# Side-chain changes in an antibody Fv against a PilZ domain-containing protein

The binder, an antibody Fv, covered a patch of strands and connecting loops on a PilZ domain-containing protein from Desulfuromonadia. This surface combined an acidic turn with neighbouring hydrophobic and basic side chains.

Target sequence: MTTRVVRGQERKSRRLKARFGVEDLSRIAFLGNASVAGAWVITGQPERVGTLLRLCIYLPDGEEVLVRGRVQWAKKIPPNLIRLSKNAGMGIKFTRFESGLSLFSDYLATLRF

Starting Fv: VH: QVQLVQSGAEVKKPGSSVKVSCKASGGSYYNPLISWVRQAPGQGLEWMGWITIVTGNTNYAQKFQGRVIITADESSNTAYMELNSLKSEDTAVYYCAKRIPEESNSDGTSHNRPLGIWGQGTMVTVSS VL: DIVLTQTPLSLPVSLGDQASISCRSSQSLLHSNGDENLHWYLQKPGQSPKLLIYKVSNRFSGVPDRFSGSGSGTDFTLKISRVEAEDLGVYFCSQVSPNQRVTFGAGTKLELK

Backbone model:
């Protein structure tokens, strides 16, 4: 599920932003699909399949979601194809919400209308 | 250990603009949502809006919509509040403030945490 | 936005007195998850506000136990069991609503008779 925010006359899509990493949340990316079960992290430098990551997902209302997940798939795009980044990144299966599960679920429900 | 350090006092003429900075330092918190709150001399506290430094998302109090611009520089972990078309009633101390940390394993439907960390305040005086 | 009404606006006391400050909201602050996001601050002259009580009754770190909060729904109270000189200043109630919007009461000045 794409978590896009659309403002009236703007023609570009907006996705949820997240920080992530193994320990320190040092990396940042936009998310593609997202659900309470997992998310697509859009990045040209995915982590290896099986890596356990921590993510901080920023909701538009100023709330945040802290979740741990494991890389299920990874696809790196060569630099010369970077404009095709729609498929680049990694799929994360969420294993444990540290906080914000109900907030995330409620937000995602608003997108199904 | 998180500290919010604000820029120094300013004296402005009516009709001009002011831009106050708020640098977050210390700690390892990666999503500072920074609120701006002002207080005119002898008056109460008035929330102006917030920004999430990482995303640039903002929310403004209706009273200030159209006059306030809150921005951020993620690389320096700094938020800015700019107030335009200044009037004498904009004379106030301007605070930045940050929410207390989220408790581990908390899963409320709302994380409406109070502002627990405050900058030292920036006096802005608007006089002709 | 939610309006918070504090009474009294000025509260003259002697040291050692019990003090009681009321905050009334324009609508119920009871969230469906059982939380009430009503908070109390003390501002001493020349200082930034300092958090005293969060979520009605929880003392923030370092706050003496002579401070207590109570109430529910629309009516909330801060009590000081024995006022000390360092307790003088202005007390604000505050609420945080959805989208992290904040409102404050007008304040109650605790001052010596």
């Amino acid at each position: 599920m794409t978590t896009r925010v659309v403002r009236g006359q703007e023609r570009k899509s907006r996705r949820l932003k997240a920080r992530f990493g193994v320990e320190d949340l040092s990396r940042i990316a936009f998310l593609g699909n997202a659900s309470v079960a997992g998310a697509w992290v859009i990045t040209g430098q995915p982590e290896r399949v099986g890596t356990l990551l921590r993510l901080c997902i920023y909701l538009p209302d100023g709330e945040e979601v802290l979740v741990r997940g494991r890389v299920q798939w990874a696809k790196k795009i060569p630099p010369n194809l970077i404009r095709l980044s729609k498929n680049a990144g990694m799929g994360i299966k969420f294993t444990r919400f540290e906080s914000g599960l109900s907030l995330f679920s409620d937000y995602l429900a608003t997108l199904r209308f | 250990q998180v500290q919010l350090v604000q820029s120094g006092a300013e004296v402005k003429k009516p009709g001009s603009s002011v831009k106050v900075s708020c640098k977050a330092s210390g700690g390892s918190y990666y999503n500072p949502l920074i609120s701006w709150v002002r207080q005119a001399p002898g008056q109460g506290l008035e929330w102006m809006g917030w920004i999430t430094i990482v995303t640039g998302n903002t929310n403004y109090a209706q009273k200030f919509q159209g006059r306030v611009i809150i921005t951020a520089d993620e690389s320096s972990n700094t938020a800015y509040m700019e107030l335009n078309s200044l009037k004498s009633e904009d004379t106030a101390v301007y605070y930045c403030a940050k929410r207390i940390p989220e408790e581990s394993n908390s899963d409320g439907t709302s994380h409406n945490r109070p502002l627990g960390i405050w900058g030292q305040g920036t006096m802005v005086t608007v006089s002709s | 936005d939610i309006v918070l009404t504090q009474t009294p606006l000025s509260l003259p006391v002697s040291l050692g007195d019990q003090a009681s400050i009321s905050c009334r909201s324009s609508q119920s602050l009871l969230h469906s998850n059982g939380d009430e996001n009503l908070h109390w601050y003390l501002q001493k002259p020349g200082q930034s506000p300092k958090l005293l009580i969060y979520k009605v009754s929880n003392r923030f770190s370092g706050v003496p136990d002579r401070f207590s909060g109570s109430g529910s729904g629309t009516d909330f109270t801060l009590k000081i069991s024995r006022v000390e000189a360092e307790d003088l200043g202005v007390y604000f109630c505050s609420q945080v609503s959805p989208n992290q919007r904040v409102t404050f009461g007008a304040g109650t000045k605790l001052e010596l008779k």

Binder residues are marked HC (heavy chain) or LC (light chain) and numbered sequentially along each chain; unmarked residues belong to the target. All structures and shifts in binding came from computation, and none was checked by experiment. Each step applied one change to the incumbent, the best design up to that point.

## HC leucine 33 to isoleucine

HC Leu33, in CDR-H1, rested against target Gly62. The change to isoleucine was predicted to diminish binding and was discarded. The variant could not be placed reliably, but branching nearer the backbone may have spoiled a close fit against the glycine.

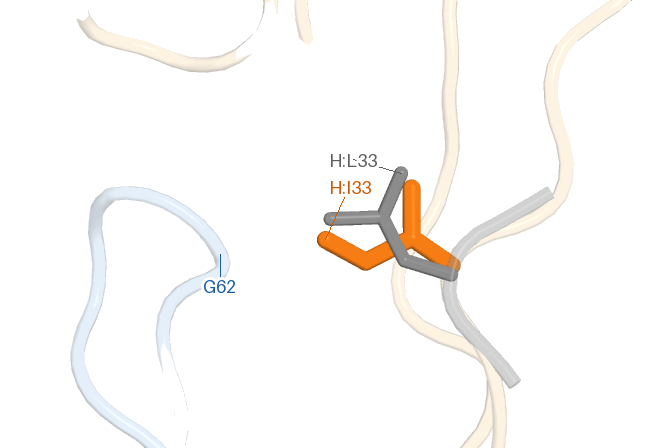
HC leucine 33 to isoleucine beside Gly62, with the old side chain gray, the new one orange and the target blue. Here and below, any dashes link polar atoms that lie close in one sampled model; the text counts only contacts that most of the models share.

## HC serine 110 to aspartate

In CDR-H3, HC Ser110 grazed Glu63 and Leu103. Aspartate diminished predicted binding, so serine stayed. No dependable model of the complex emerged; repulsion from Glu63 was a plausible cause.

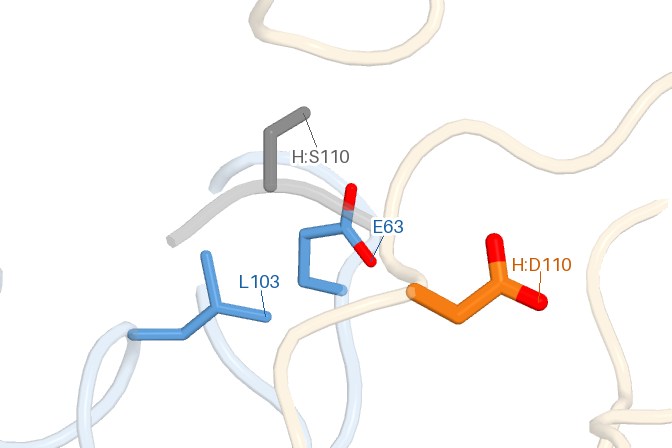
HC serine 110 to aspartate, overlaid on the incumbent's pose, with Glu63 and Leu103.

## HC serine 110 to glutamate

This step gave the same position, beside Glu63 and Leu103, a longer acid. Glutamate was also predicted to diminish binding and was dropped. Its placement was uncertain, but the shared result suggested that charge mattered more than reach.

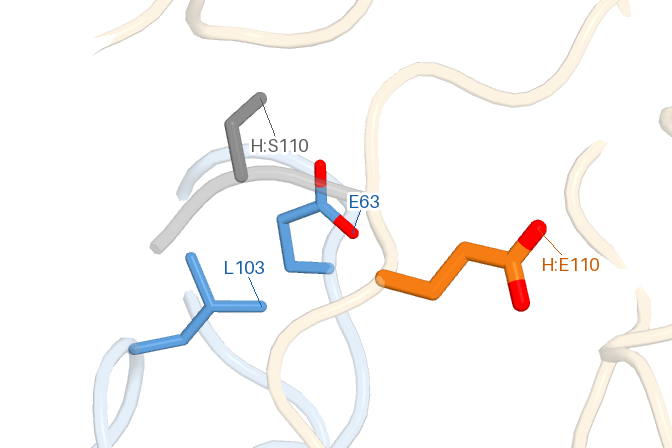
HC serine 110 to glutamate, overlaid on the incumbent's pose, with Glu63 and Leu103.

## HC valine 54 to tyrosine

HC Val54, in CDR-H2, lay against Lys17 and Tyr58, and its backbone hydrogen-bonded to Lys17. With tyrosine, computed binding diminished, and valine was retained. The new contacts were unresolved, though the ring may have been too large for the space.

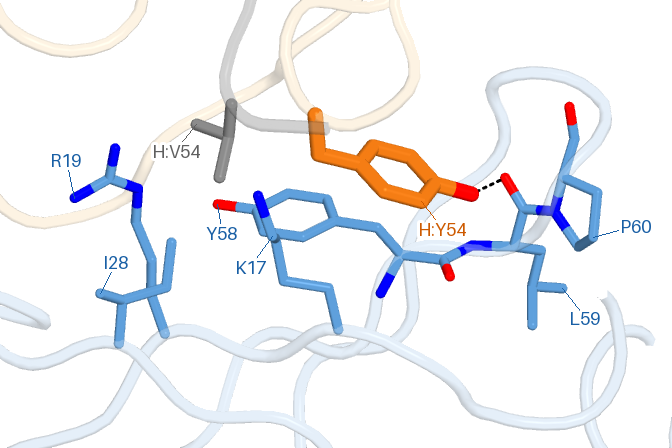
HC valine 54 to tyrosine among Lys17, Arg19, Ile28, Tyr58, Leu59 and Pro60.

## HC asparagine 105 to aspartate

HC Asn105, in CDR-H3, made glancing contact with Arg96 and Glu98. Aspartate was predicted to boost binding, and the variant became the incumbent. HC Asp105 formed a salt bridge with Arg96. The gain probably came from adding a complementary charge while keeping almost the same shape.

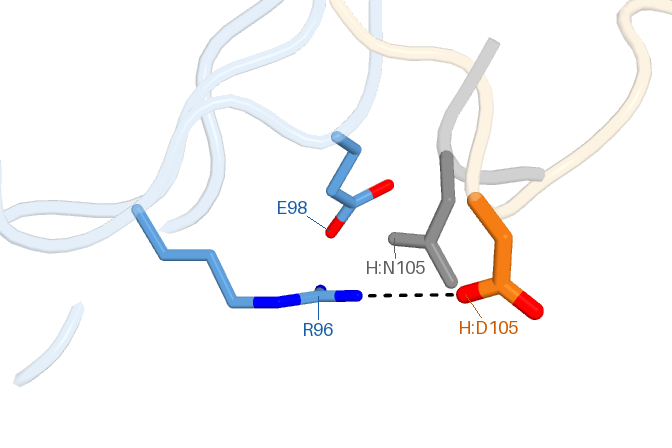
HC asparagine 105 to aspartate near Arg96 and Glu98.

## HC aspartate 107 to glycine

Further along CDR-H3, HC Asp107 brushed Ser99 and Leu101. Glycine left predicted binding about the same, and the incumbent stood. HC Gly107 had no persistent contact with the target, suggesting that the lost side chain had contributed little.

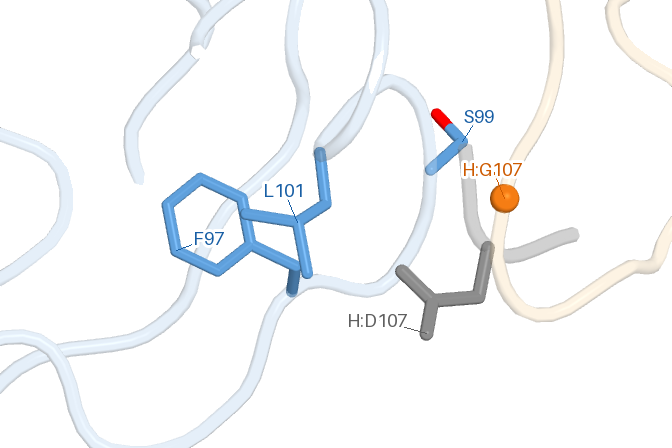
HC aspartate 107 to glycine with Phe97, Ser99 and Leu101.

## HC serine 106 to alanine

HC Ser106, also in CDR-H3, was hydrogen-bonded to Glu98 and Ser99, backbone to backbone. Modelled binding was essentially unchanged by alanine, which was not adopted. HC Ala106 only skimmed Glu98, so the contacts did not explain why losing those bonds cost so little.

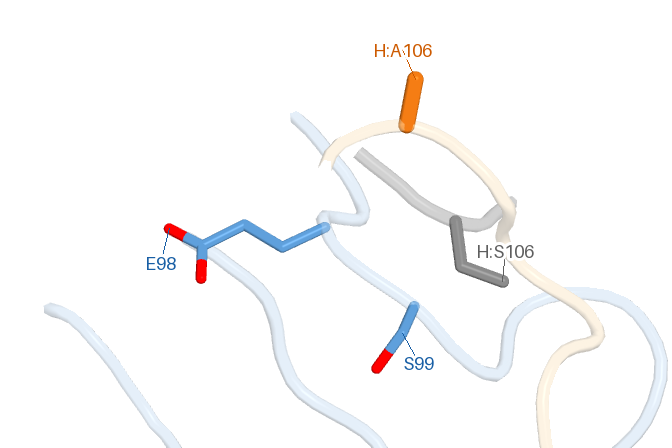
HC serine 106 to alanine beside Glu98 and Ser99.

## HC glycine 108 to glutamine

HC Gly108, in CDR-H3, lightly touched the stretch from Ser99 to Ser102. Glutamine made no appreciable difference to predicted binding, and glycine remained. HC Gln108 hydrogen-bonded to the Phe97 backbone and leaned on Phe97 and Leu101. The cost of ordering a flexible side chain may have offset these contacts.

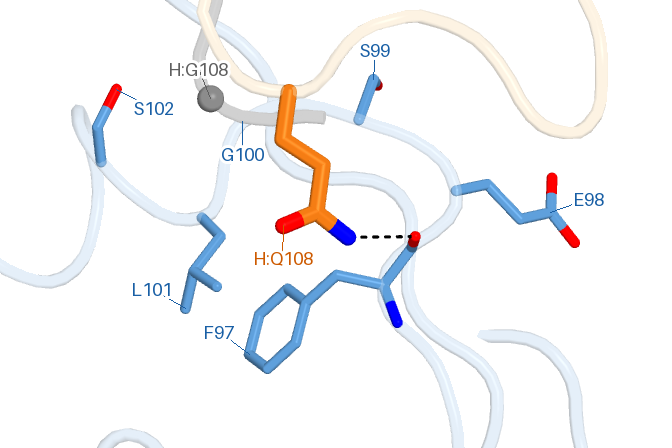
HC glycine 108 to glutamine along the target stretch from Phe97 to Ser102.

## HC asparagine 112 to leucine

The CDR-H3 residue HC Asn112 had only marginal contact with Glu63. Computed binding held roughly level with leucine, leaving the incumbent in place. HC Leu112 met Glu63 just as faintly, while HC Tyr30 lost its packing against Cys56 and Leu66. The contacts did not show why that loss was tolerated.

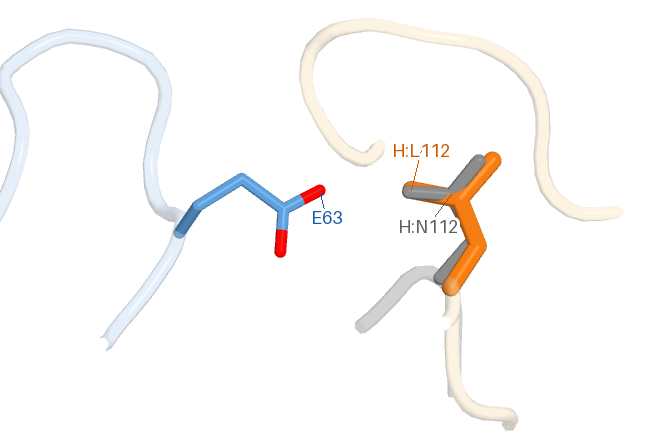
HC asparagine 112 to leucine next to Glu63.

## HC threonine 52 to tyrosine

HC Thr52, in CDR-H2, just reached Gly62. Tyrosine was predicted to diminish binding sharply and was rejected. No trustworthy structure resulted. With HC Leu33 and HC Trp50 already against Gly62, there was probably no room for another large side chain.

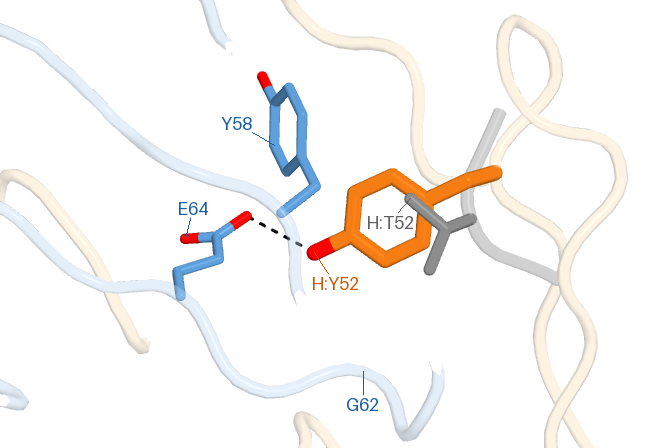
HC threonine 52 to tyrosine with Tyr58, Gly62 and Glu64.

## HC arginine 99 to glycine

In the incumbent, HC Arg99 of CDR-H3 hydrogen-bonded to the Gly62 backbone and formed a salt bridge with Glu64. Glycine greatly diminished predicted binding, so arginine was kept. The variant's position was uncertain, but glycine could supply neither side-chain interaction and may also have loosened the base of the loop.

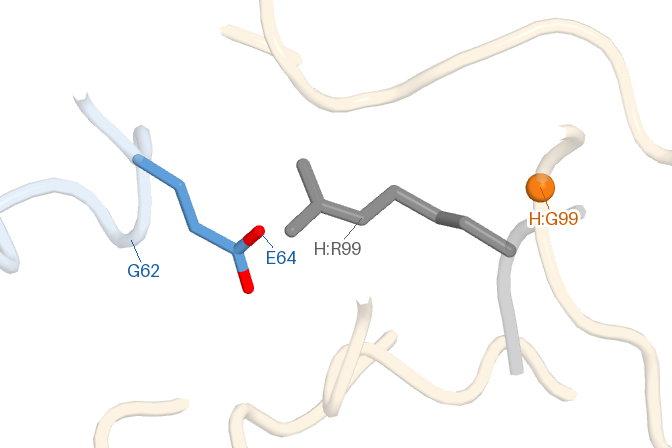
HC arginine 99 to glycine near Gly62 and Glu64.

## HC leucine 33 to aspartate

This step returned to HC Leu33, packed against Gly62, and introduced an acid. Binding was predicted to diminish steeply, and the change was set aside. Although no reliable complex was obtained, aspartate likely gave up a nonpolar contact while bringing negative charge to an acidic turn. That would account for a heavier penalty than isoleucine incurred.

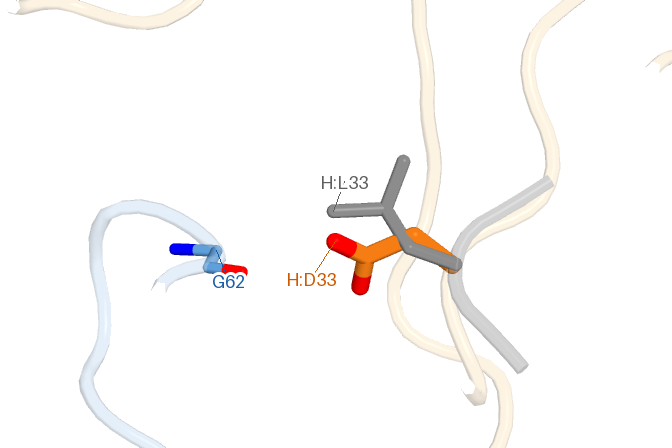
HC leucine 33 to aspartate, overlaid on the incumbent's pose, with Gly62.

## HC glycine 108 to glutamate

HC Gly108, loosely adjoining Ser99 through Ser102, was next replaced with glutamate. Predicted binding scarcely moved, and the incumbent was retained. HC Glu108 merely grazed Ser102. Together with the glutamine result, this pointed to a tolerant position at the rim of the interface.

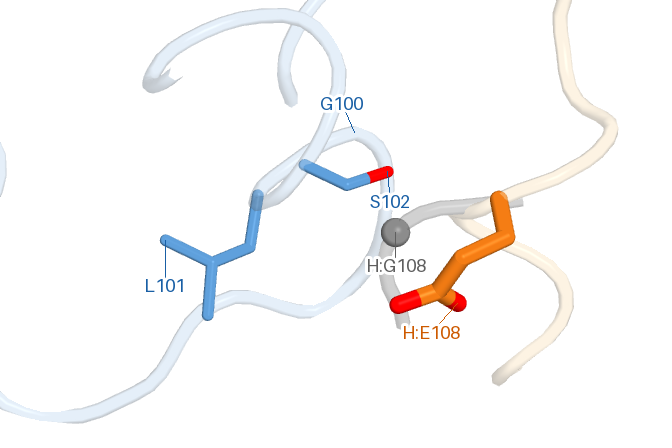
HC glycine 108 to glutamate with Gly100, Leu101 and Ser102.

## HC tyrosine 30 to arginine

HC Tyr30, in CDR-H1, sat on a hydrophobic patch formed by Leu25, Cys56 and Leu66. Arginine boosted modelled binding and joined HC Asp105 in a new incumbent.

HC Arg30 still covered the patch and added packing and a salt bridge with Glu64, although it approached the like-charged Arg54. The HC Asn31 backbone gained a hydrogen bond to Glu64, whereas HC Arg99 and HC Arg113 lost their salt bridges to it. Arginine probably suited the site because its aliphatic stem could cover nonpolar surface while its tip reached the acid.

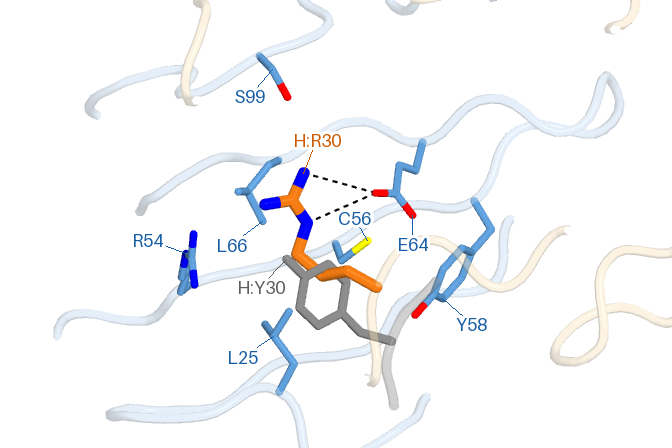
HC tyrosine 30 to arginine among Leu25, Arg54, Cys56, Tyr58, Glu64 and Leu66.

## LC glutamine 100 to asparagine

LC Gln100, in CDR-L3, hydrogen-bonded to Glu63. Shortening it to asparagine was predicted to boost binding, and the change was carried forward. LC Asn100 kept that bond and added one to the Asp61 backbone, while HC Asn112 gained a hydrogen bond to Glu63. The shorter amide apparently fitted the turn more closely.

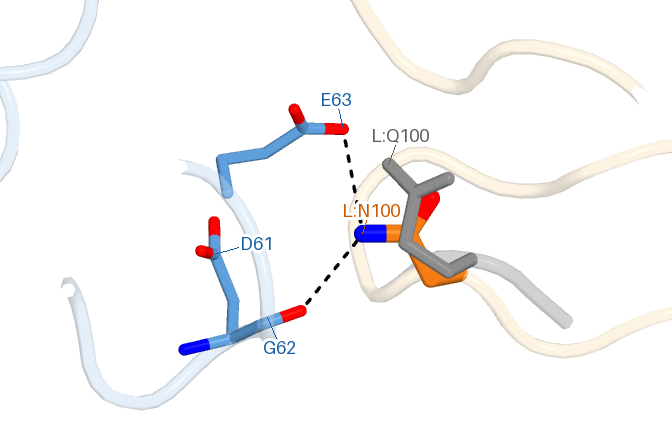
LC glutamine 100 to asparagine beside Asp61, Gly62 and Glu63.

## The resulting design

The best design combined HC asparagine 105 to aspartate, HC tyrosine 30 to arginine and LC glutamine 100 to asparagine. Together they were predicted to boost binding greatly over the starting Fv, and the interface was modelled with moderate confidence.

Final Fv: VH: QVQLVQSGAEVKKPGSSVKVSCKASGGSYRNPLISWVRQAPGQGLEWMGWITIVTGNTNYAQKFQGRVIITADESSNTAYMELNSLKSEDTAVYYCAKRIPEESDSDGTSHNRPLGIWGQGTMVTVSS VL: DIVLTQTPLSLPVSLGDQASISCRSSQSLLHSNGDENLHWYLQKPGQSPKLLIYKVSNRFSGVPDRFSGSGSGTDFTLKISRVEAEDLGVYFCSQVSPNNRVTFGAGTKLELK

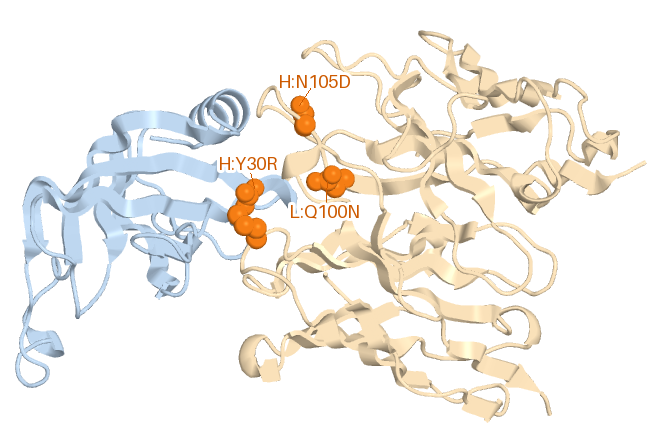
The whole final complex, with the target pale blue, the binder pale orange and the side chains that differ from the start as orange spheres.

## What the predictions favored

The predictions favored a close, complementary fit around the acidic stretch from Asp61 to Glu64. This called for long, positive side chains at HC 99 and HC 30, paired in the final model with Glu63 and Glu64 respectively, with HC Arg30 also covering the hydrophobic patch. A short amide suited LC 100, and leucine suited HC 33, alongside HC Trp50 at Gly62. Nearby, HC Val54 and HC Thr55 engaged Lys17 and Tyr58.

Negative charge was favored where it could meet a basic partner, as at HC 105, although the Arg96 salt bridge was not among the final model's main contacts. The changes tried at HC 106, 107, 108 and 112 offered no predicted gain, even when they added contacts. The choices to avoid were acids near the acidic turn at HC 33 and HC 110, isoleucine at HC 33, bulky rings in place of the compact side chains at HC 52 and HC 54, and removal of the HC Arg99 side chain.